# Editing a minibinder against helicase ARIP4-like

The target was helicase ARIP4-like from Caligidae, possibly a single domain of it.

Target sequence: MALLKLNREKEAERDCTLAISLDPTYAKAYIRRAYARSGLKRYSDAITDYEKVLEIEPKNKMAKTEIEKLRLLDRSPSKKPLNPSPPLRKI

Starting minibinder: SNEEENLVRNAEELKLINKLMDAGIDAIMRAAEAATKGLSPKEEKEVEIIIYSAGLDAVMEGVYEVILARRRAQ

Structure prediction before any mutation:
């Protein structure tokens, strides 16, 4: 095993997927899987898991906050904005 | 030992993982609530980002280390 952290995230994703298959309403399993997917830089997949948390627990502040953070990471700083507002930054 | 006994022991380990995860995530959310009391909405969001990130790192590492330690003790 070359990278301990990467291996832990892959194992966590696998374990959480099993837990979800056994209980699809287990919100904390989605939180753990979202964290693992984010560590693997799979931001879109992590967002999907946190969105599932909000389906189960609509008032979950952790899921709301993590989705906002992940959306910024997923957009890549070098991409052109979809809605080109006046540039305040040089890109 | 038979396979059913092995499955029960594996299920007990998963149950422990889930219990530790539940407790850790709940503690992070309570810590964030306490740390942000009285802050503006902007400050609250900034502090929450820090606490959730650091807390999730700590919980996930801790659960993994507990499981490894228990496996070594067997």
């Amino acid at each position: 095993m070359a990278l301990l952290k990467l291996n832990r995230e892959k194992e966590a994703e696998r374990d959480c997927t099993l837990a979800i298959s056994l209980d699809p309403t287990y919100a904390k399993a989605y939180i753990r899987r979202a964290y693992a997917r984010s560590g693997l830089k799979r931001y879109s997949d992590a967002i999907t898991d946190y969105e599932k948390v909000l389906e189960i627990e609509p008032k979950n502040k952790m899921a709301k906050t993590e989705i906002e953070k992940l959306r910024l990471l997923d957009r890549s700083p070098s991409k052109k904005p979809l809605n080109p507002s006046p540039p305040l930054r040089k890109i | 030992s038979n396979e059913e006994e092995n499955l029960v022991r594996n299920a007990e380990e998963l149950k422990l993982i889930n219990k530790l995860m539940d407790a850790g995530i709940d503690a992070i959310m309570r810590a964030a609530e306490a740390a942000t009391k009285g802050l503006s909405p902007k400050e609250e969001k900034e502090v929450e980002i820090i606490i959730y990130s650091a807390g999730l790192d700590a919980v996930m590492e801790g659960v993994y280390e507990v499981i490894l330690a228990r496996r070594r003790a067997q």

All structures here were computed, and each change was judged by how a prediction rated the interface, not by measurement.

## Around the target's Lys28 and Arg8

The first step, D26A, ranked far lower than the starting design. Asp26, on the binder's first helix, had formed a salt bridge with the target's Lys28. Alanine cannot pair with a charge, and the variant had no reliable pose, suggesting that the bridge helped position the binder.

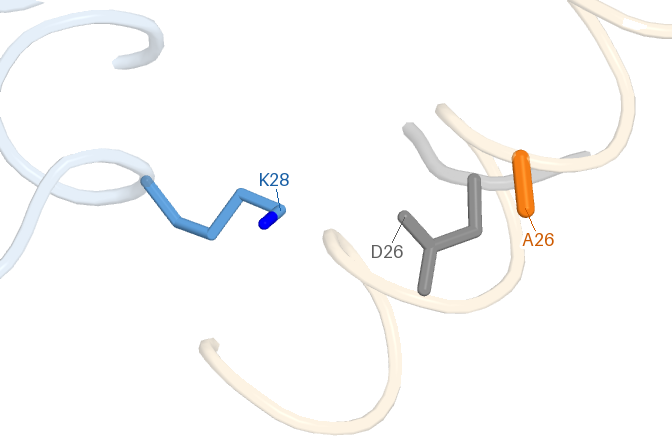
D26A beside the target's Lys28, with the old side chain gray, the new one orange and target residues blue. Each close-up shows one of several predicted models, with close polar atoms joined by dashes; only those that persist from model to model count as bonds in the text.

Y64L, on the second helix, was predicted to be very harmful. The binder's Tyr64 had rested against the target's Arg8, and with leucine the placement became uncertain. An aromatic face probably suited arginine's flat charged group better than a branched hydrocarbon did.

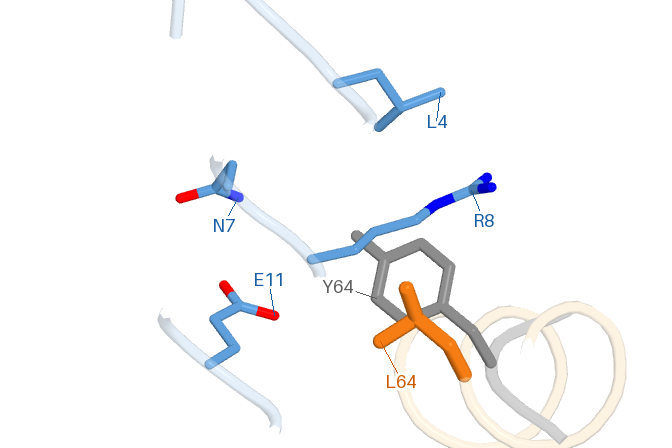
Y64L, overlaid on the earlier pose, near the target's Arg8 and Glu11.

## Along the binder's helices

With G24A, computed binding went up sharply, and this variant became the parent. Neither residue at this first-helix position touched the target consistently, but alanine favors a helix more than glycine and may have steadied the fold. Elsewhere, the binder's Leu14 settled against the target's Ala19, while binder Glu13 moved near the target's similarly charged Glu11 and Asp15.

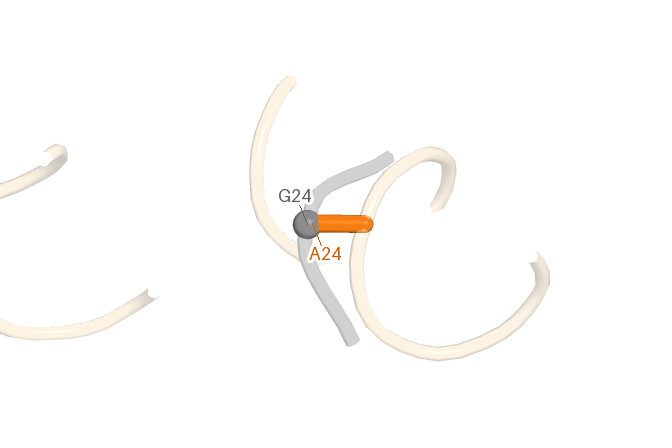
G24A, with no target residue close enough to be drawn.

S53A ranked much worse than its parent. Ser53, on the binder's second helix, had hydrogen-bonded to the target's Lys69, whereas alanine only grazed the target's Tyr35. The pose shifted and binder Leu14 left the target's Ala19, so the hydroxyl may have helped keep the helices in register.

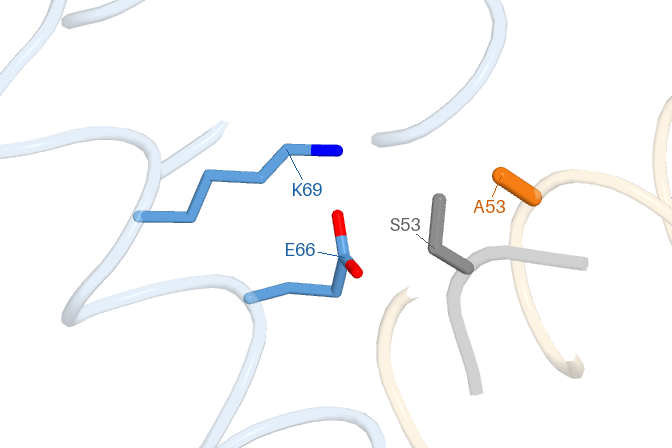
S53A near the target's Glu66 and Lys69.

Together, N18S and D22L were far inferior by the score. Both original first-helix residues had leaned on the target's Tyr26 and hydrogen-bonded to it, Asn18 through a backbone interaction. Serine is shorter and leucine has no polar tip. No convincing complex emerged, though either change could have been responsible.

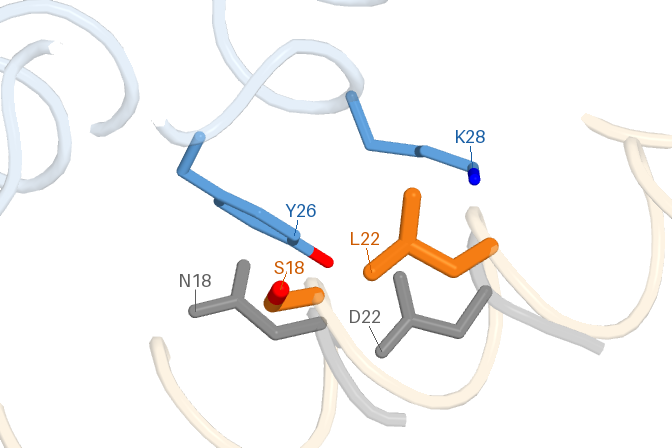
N18S and D22L, overlaid on the earlier pose, by the target's Tyr26 and Lys28.

## Charged and greasy patches

The pair E13D and E48R sent computed binding down steeply. The binder's Glu13 had sat near the target's acidic Glu11 and Asp15, a mismatch aspartate would not remove. Binder Glu48 had paired with the target's Lys61, which arginine would tend to repel. That reversal plausibly contributed to the unresolved pose, but it was not tested alone.

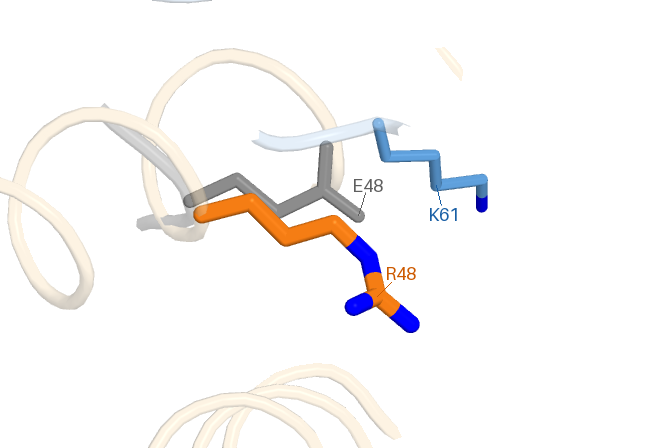
E48R, overlaid on the earlier pose, beside the target's Lys61.

E61K with V63T ranked far below the parent. The binder's Glu61 had made a salt bridge with the target's Arg8; lysine still lay against that residue but offered no opposite charge. Binder position 63 skimmed the target's Arg32 as either valine or threonine, making the lost bridge the likelier cause.

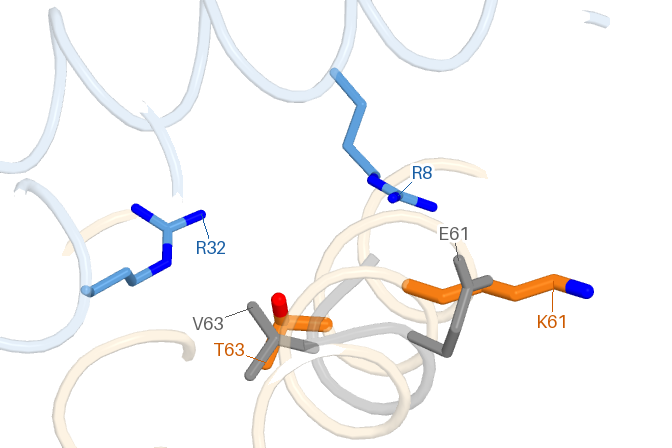
E61K and V63T with the target's Arg8 and Arg32.

Combining L56W and M60R was predicted to do great harm. On the binder's second helix, Leu56 had nestled among the target's Tyr35, Met62 and Glu66, while Met60 lay against its Arg32 and Tyr35. The variant could not be placed with confidence. Tryptophan may have crowded this patch, although a charge arrived at the same time.

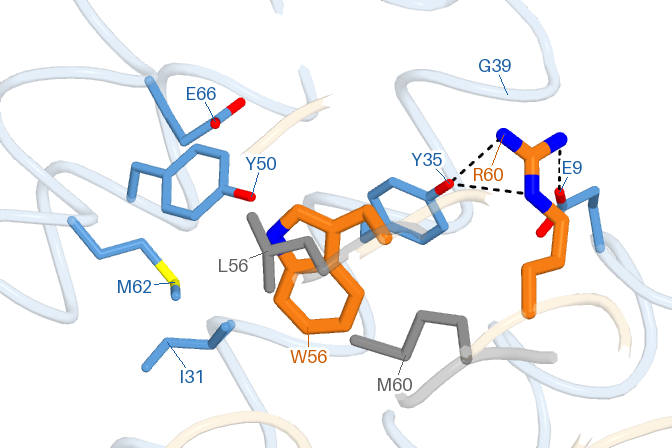
L56W and M60R among the target's Glu9, Tyr35, Met62 and Glu66.

L14Y plus I28Y also ranked much lower. The binder's Leu14 and Ile28 had made nonpolar contacts with the target's Ala19 and Met62, respectively. The tyrosines only brushed the target's Asp15 and Met62, so larger rings apparently fitted this face of the first helix less closely.

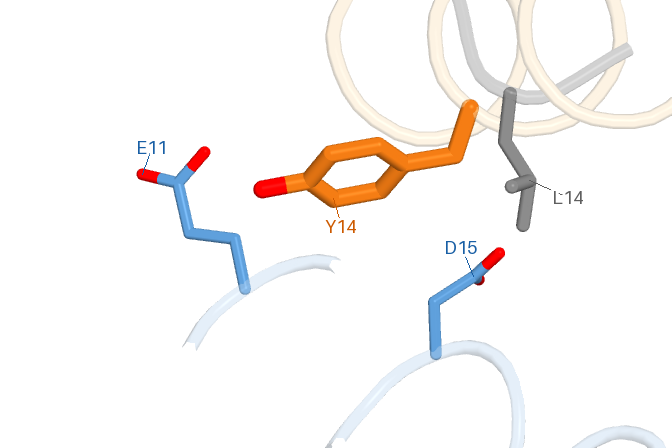
L14Y near the target's Glu11 and Asp15, with the old binder overlaid on the new pose.

## Facing the target's Glu9, Glu11 and Asp15

E13R alone was far inferior to the parent by the score. Replacing the binder's Glu13 removed its repulsion with the target's Glu11 and Asp15, yet arginine found no lasting partner. The distant bridge from binder Asp26 to target Lys28 also vanished, for reasons the local contacts did not explain.

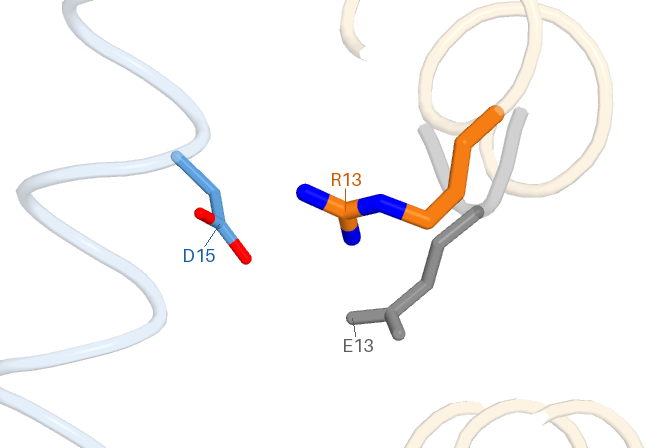
E13R near the target's Asp15.

Under E44N and Y64R, computed binding fell a long way. At binder position 44, neutral asparagine gave up glutamate's salt bridge to the target's Lys61. Binder Arg64 gained a bridge to the target's Glu9 but pressed positive charge against its Arg8, where tyrosine had been. The new pairing apparently could not cover these costs.

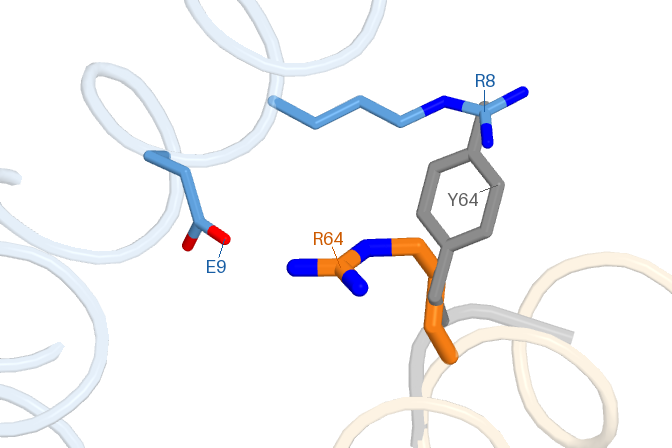
Y64R with the target's Arg8 and Glu9.

I49S together with M60R ranked higher, giving a new parent that also kept G24A. The binder's Ile49 had rested on the target's Thr65; serine instead hydrogen-bonded to its Glu66 and Lys69. Binder Arg60 traded methionine's contact with the target's Arg32 for a bridge to Glu9, lying against Ala12 and Tyr35 despite the nearby positive Lys5.

The pose shifted, bringing binder Arg9 onto the target's Glu11 and Asp15 and taking binder Glu13 away from them. Better charge matching may explain the gain, but neither change was isolated. M60R had fared poorly alongside L56W, so the accompanying change mattered.

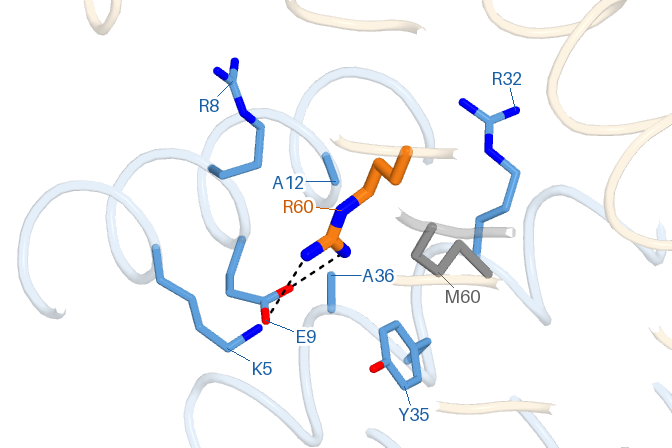
M60R among the target's Lys5, Glu9, Ala12, Arg32 and Tyr35.

## The binder's N-terminal loop and neighboring helices

E5V ranked far worse than this new parent. Glu5, in the binder's opening loop, had only just reached the target's Arg14, and valine made no regular contact. Far away, binder Ser49 and Tyr52 lost their contacts with the target's Glu66. Such a faint original contact offered little explanation for so large a drop.

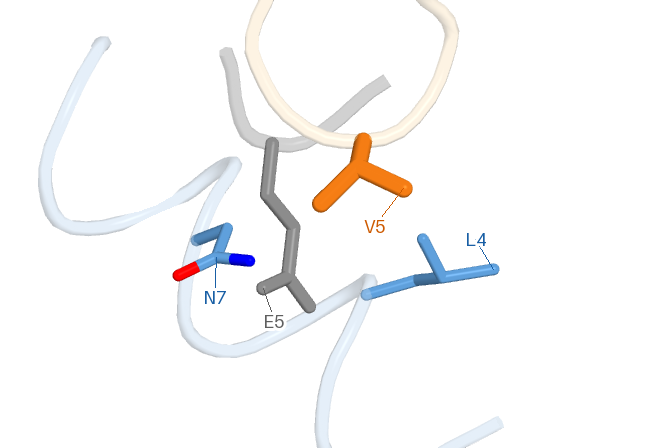
E5V near the target's Leu4 and Asn7, with the old binder overlaid on the new pose.

L14Y, this time paired with E61W, was predicted to be strongly harmful. The binder's Leu14 had been lying against the target's Asp15 and Leu18, and binder Glu61 still bridged to the target's Arg8. The substitutions added bulk at both sites and removed that charge pair, and no dependable pose remained.

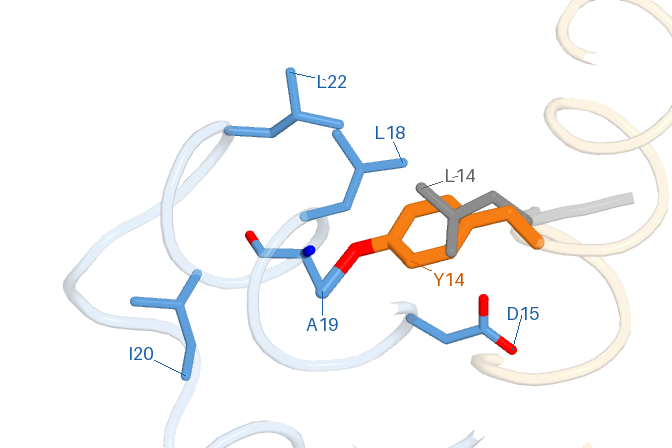
L14Y near the target's Asp15, Leu18, Ala19 and Leu22.

R9Y with S49A lowered computed binding greatly. Arg9, in the binder's loop, had formed salt bridges with the target's Glu11 and Asp15, whereas tyrosine scarcely met Asp15. At binder position 49, alanine could not reproduce serine's hydrogen bonds to the target's Glu66 and Lys69. Either loss could account for the decline.

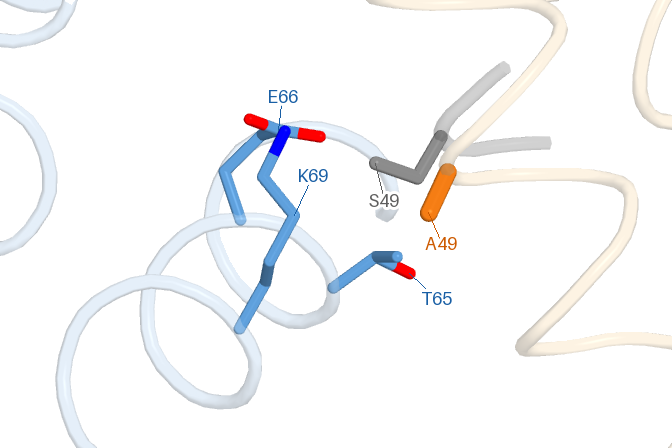
S49A beside the target's Thr65, Glu66 and Lys69.

## Around the target's Arg8, Arg14 and Tyr26

E61I by itself ranked much lower. Isoleucine could not maintain the binder's salt bridge to the target's Arg8, and the model no longer settled on a pose. This single change supported the inference that losing the acid had also hurt the lysine and tryptophan variants.

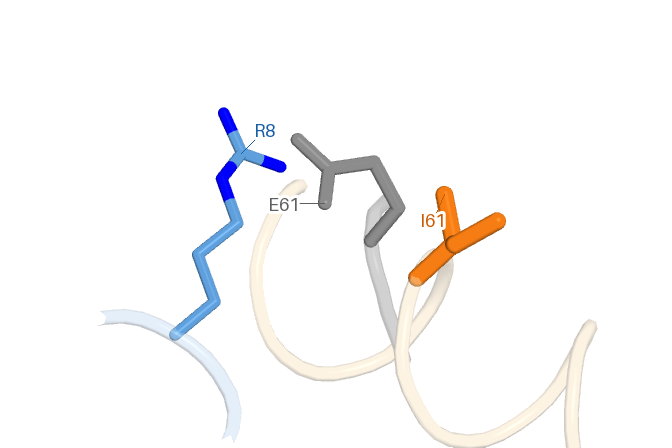
E61I beside the target's Arg8.

The combination of L7N and L14M was greatly inferior by the score. The binder's Leu7 had lain against the target's Glu11, with a backbone hydrogen bond to its Arg14, while binder Leu14 covered the target's Asp15 and Leu18. Polar asparagine and flexible methionine may have fitted less snugly, but without a trustworthy pose this remained a guess.

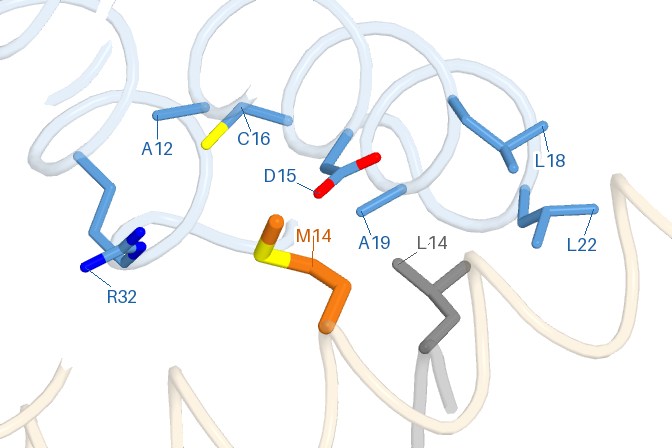
L14M near the target's Asp15, Leu18, Ala19 and Leu22.

N18H with S53E ranked far beneath the parent. The binder's Asn18 had touched the target's Tyr26 and hydrogen-bonded to its Arg32, while binder Ser53 had a backbone hydrogen bond with the target's Tyr35. Both replacements were larger and may have disturbed these close approaches; the resulting arrangement was too uncertain to tell.

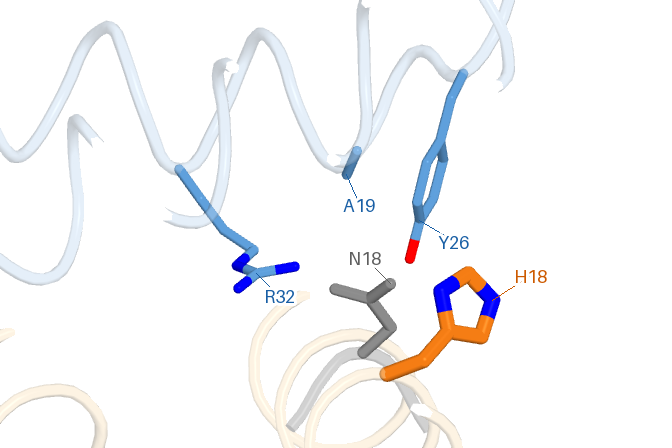
N18H, overlaid on the earlier pose, near the target's Ala19, Tyr26 and Arg32.

## What this target wants from a binder

The best design carried G24A, I49S and M60R. It ranked far above the start and had a confidently predicted interface.

Its sequence: SNEEENLVRNAEELKLINKLMDAAIDAIMRAAEAATKGLSPKEEKEVESIIYSAGLDAVREGVYEVILARRRAQ

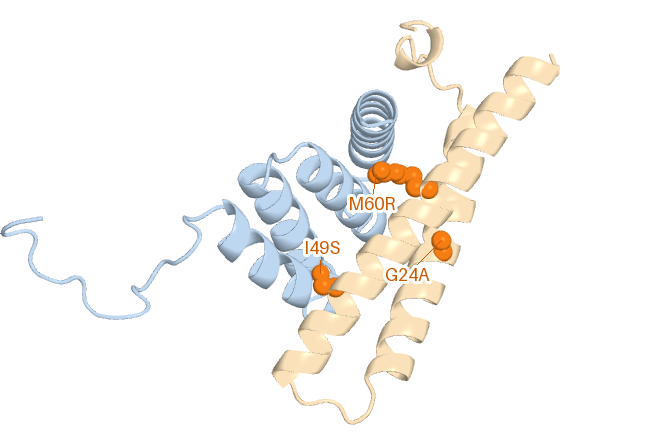
The final complex, with the target pale blue, the binder pale orange and side chains that differ from the start as orange spheres.

The predictions favored binder acids facing the target's basic residues. Single changes supported Asp26 opposite Lys28 and Glu61 opposite Arg8, while paired changes were consistent with keeping Glu44 and Glu48 opposite Lys61. Binder arginines suited the target's acidic stretch, with Arg9 at Glu11 and Asp15 and Arg60 at Glu9, although neither was tested alone.

They also favored an aromatic Tyr64 against the target's Arg8, helix-friendly alanine at binder position 24, and small polar serines at 49 and 53. Less certain were the binder's Asn18 and Asp22 by the target's Tyr26, and its leucines at 7, 14 and 56, the last against the target's Tyr35.

By the same predictions, a designer should avoid removing or reversing the paired charges, and be wary of bulky rings at binder positions 14, 28 and 56. Even the lightly engaged binder Glu5 was better left alone, and making Glu13 positive ranked far lower despite the acids nearby.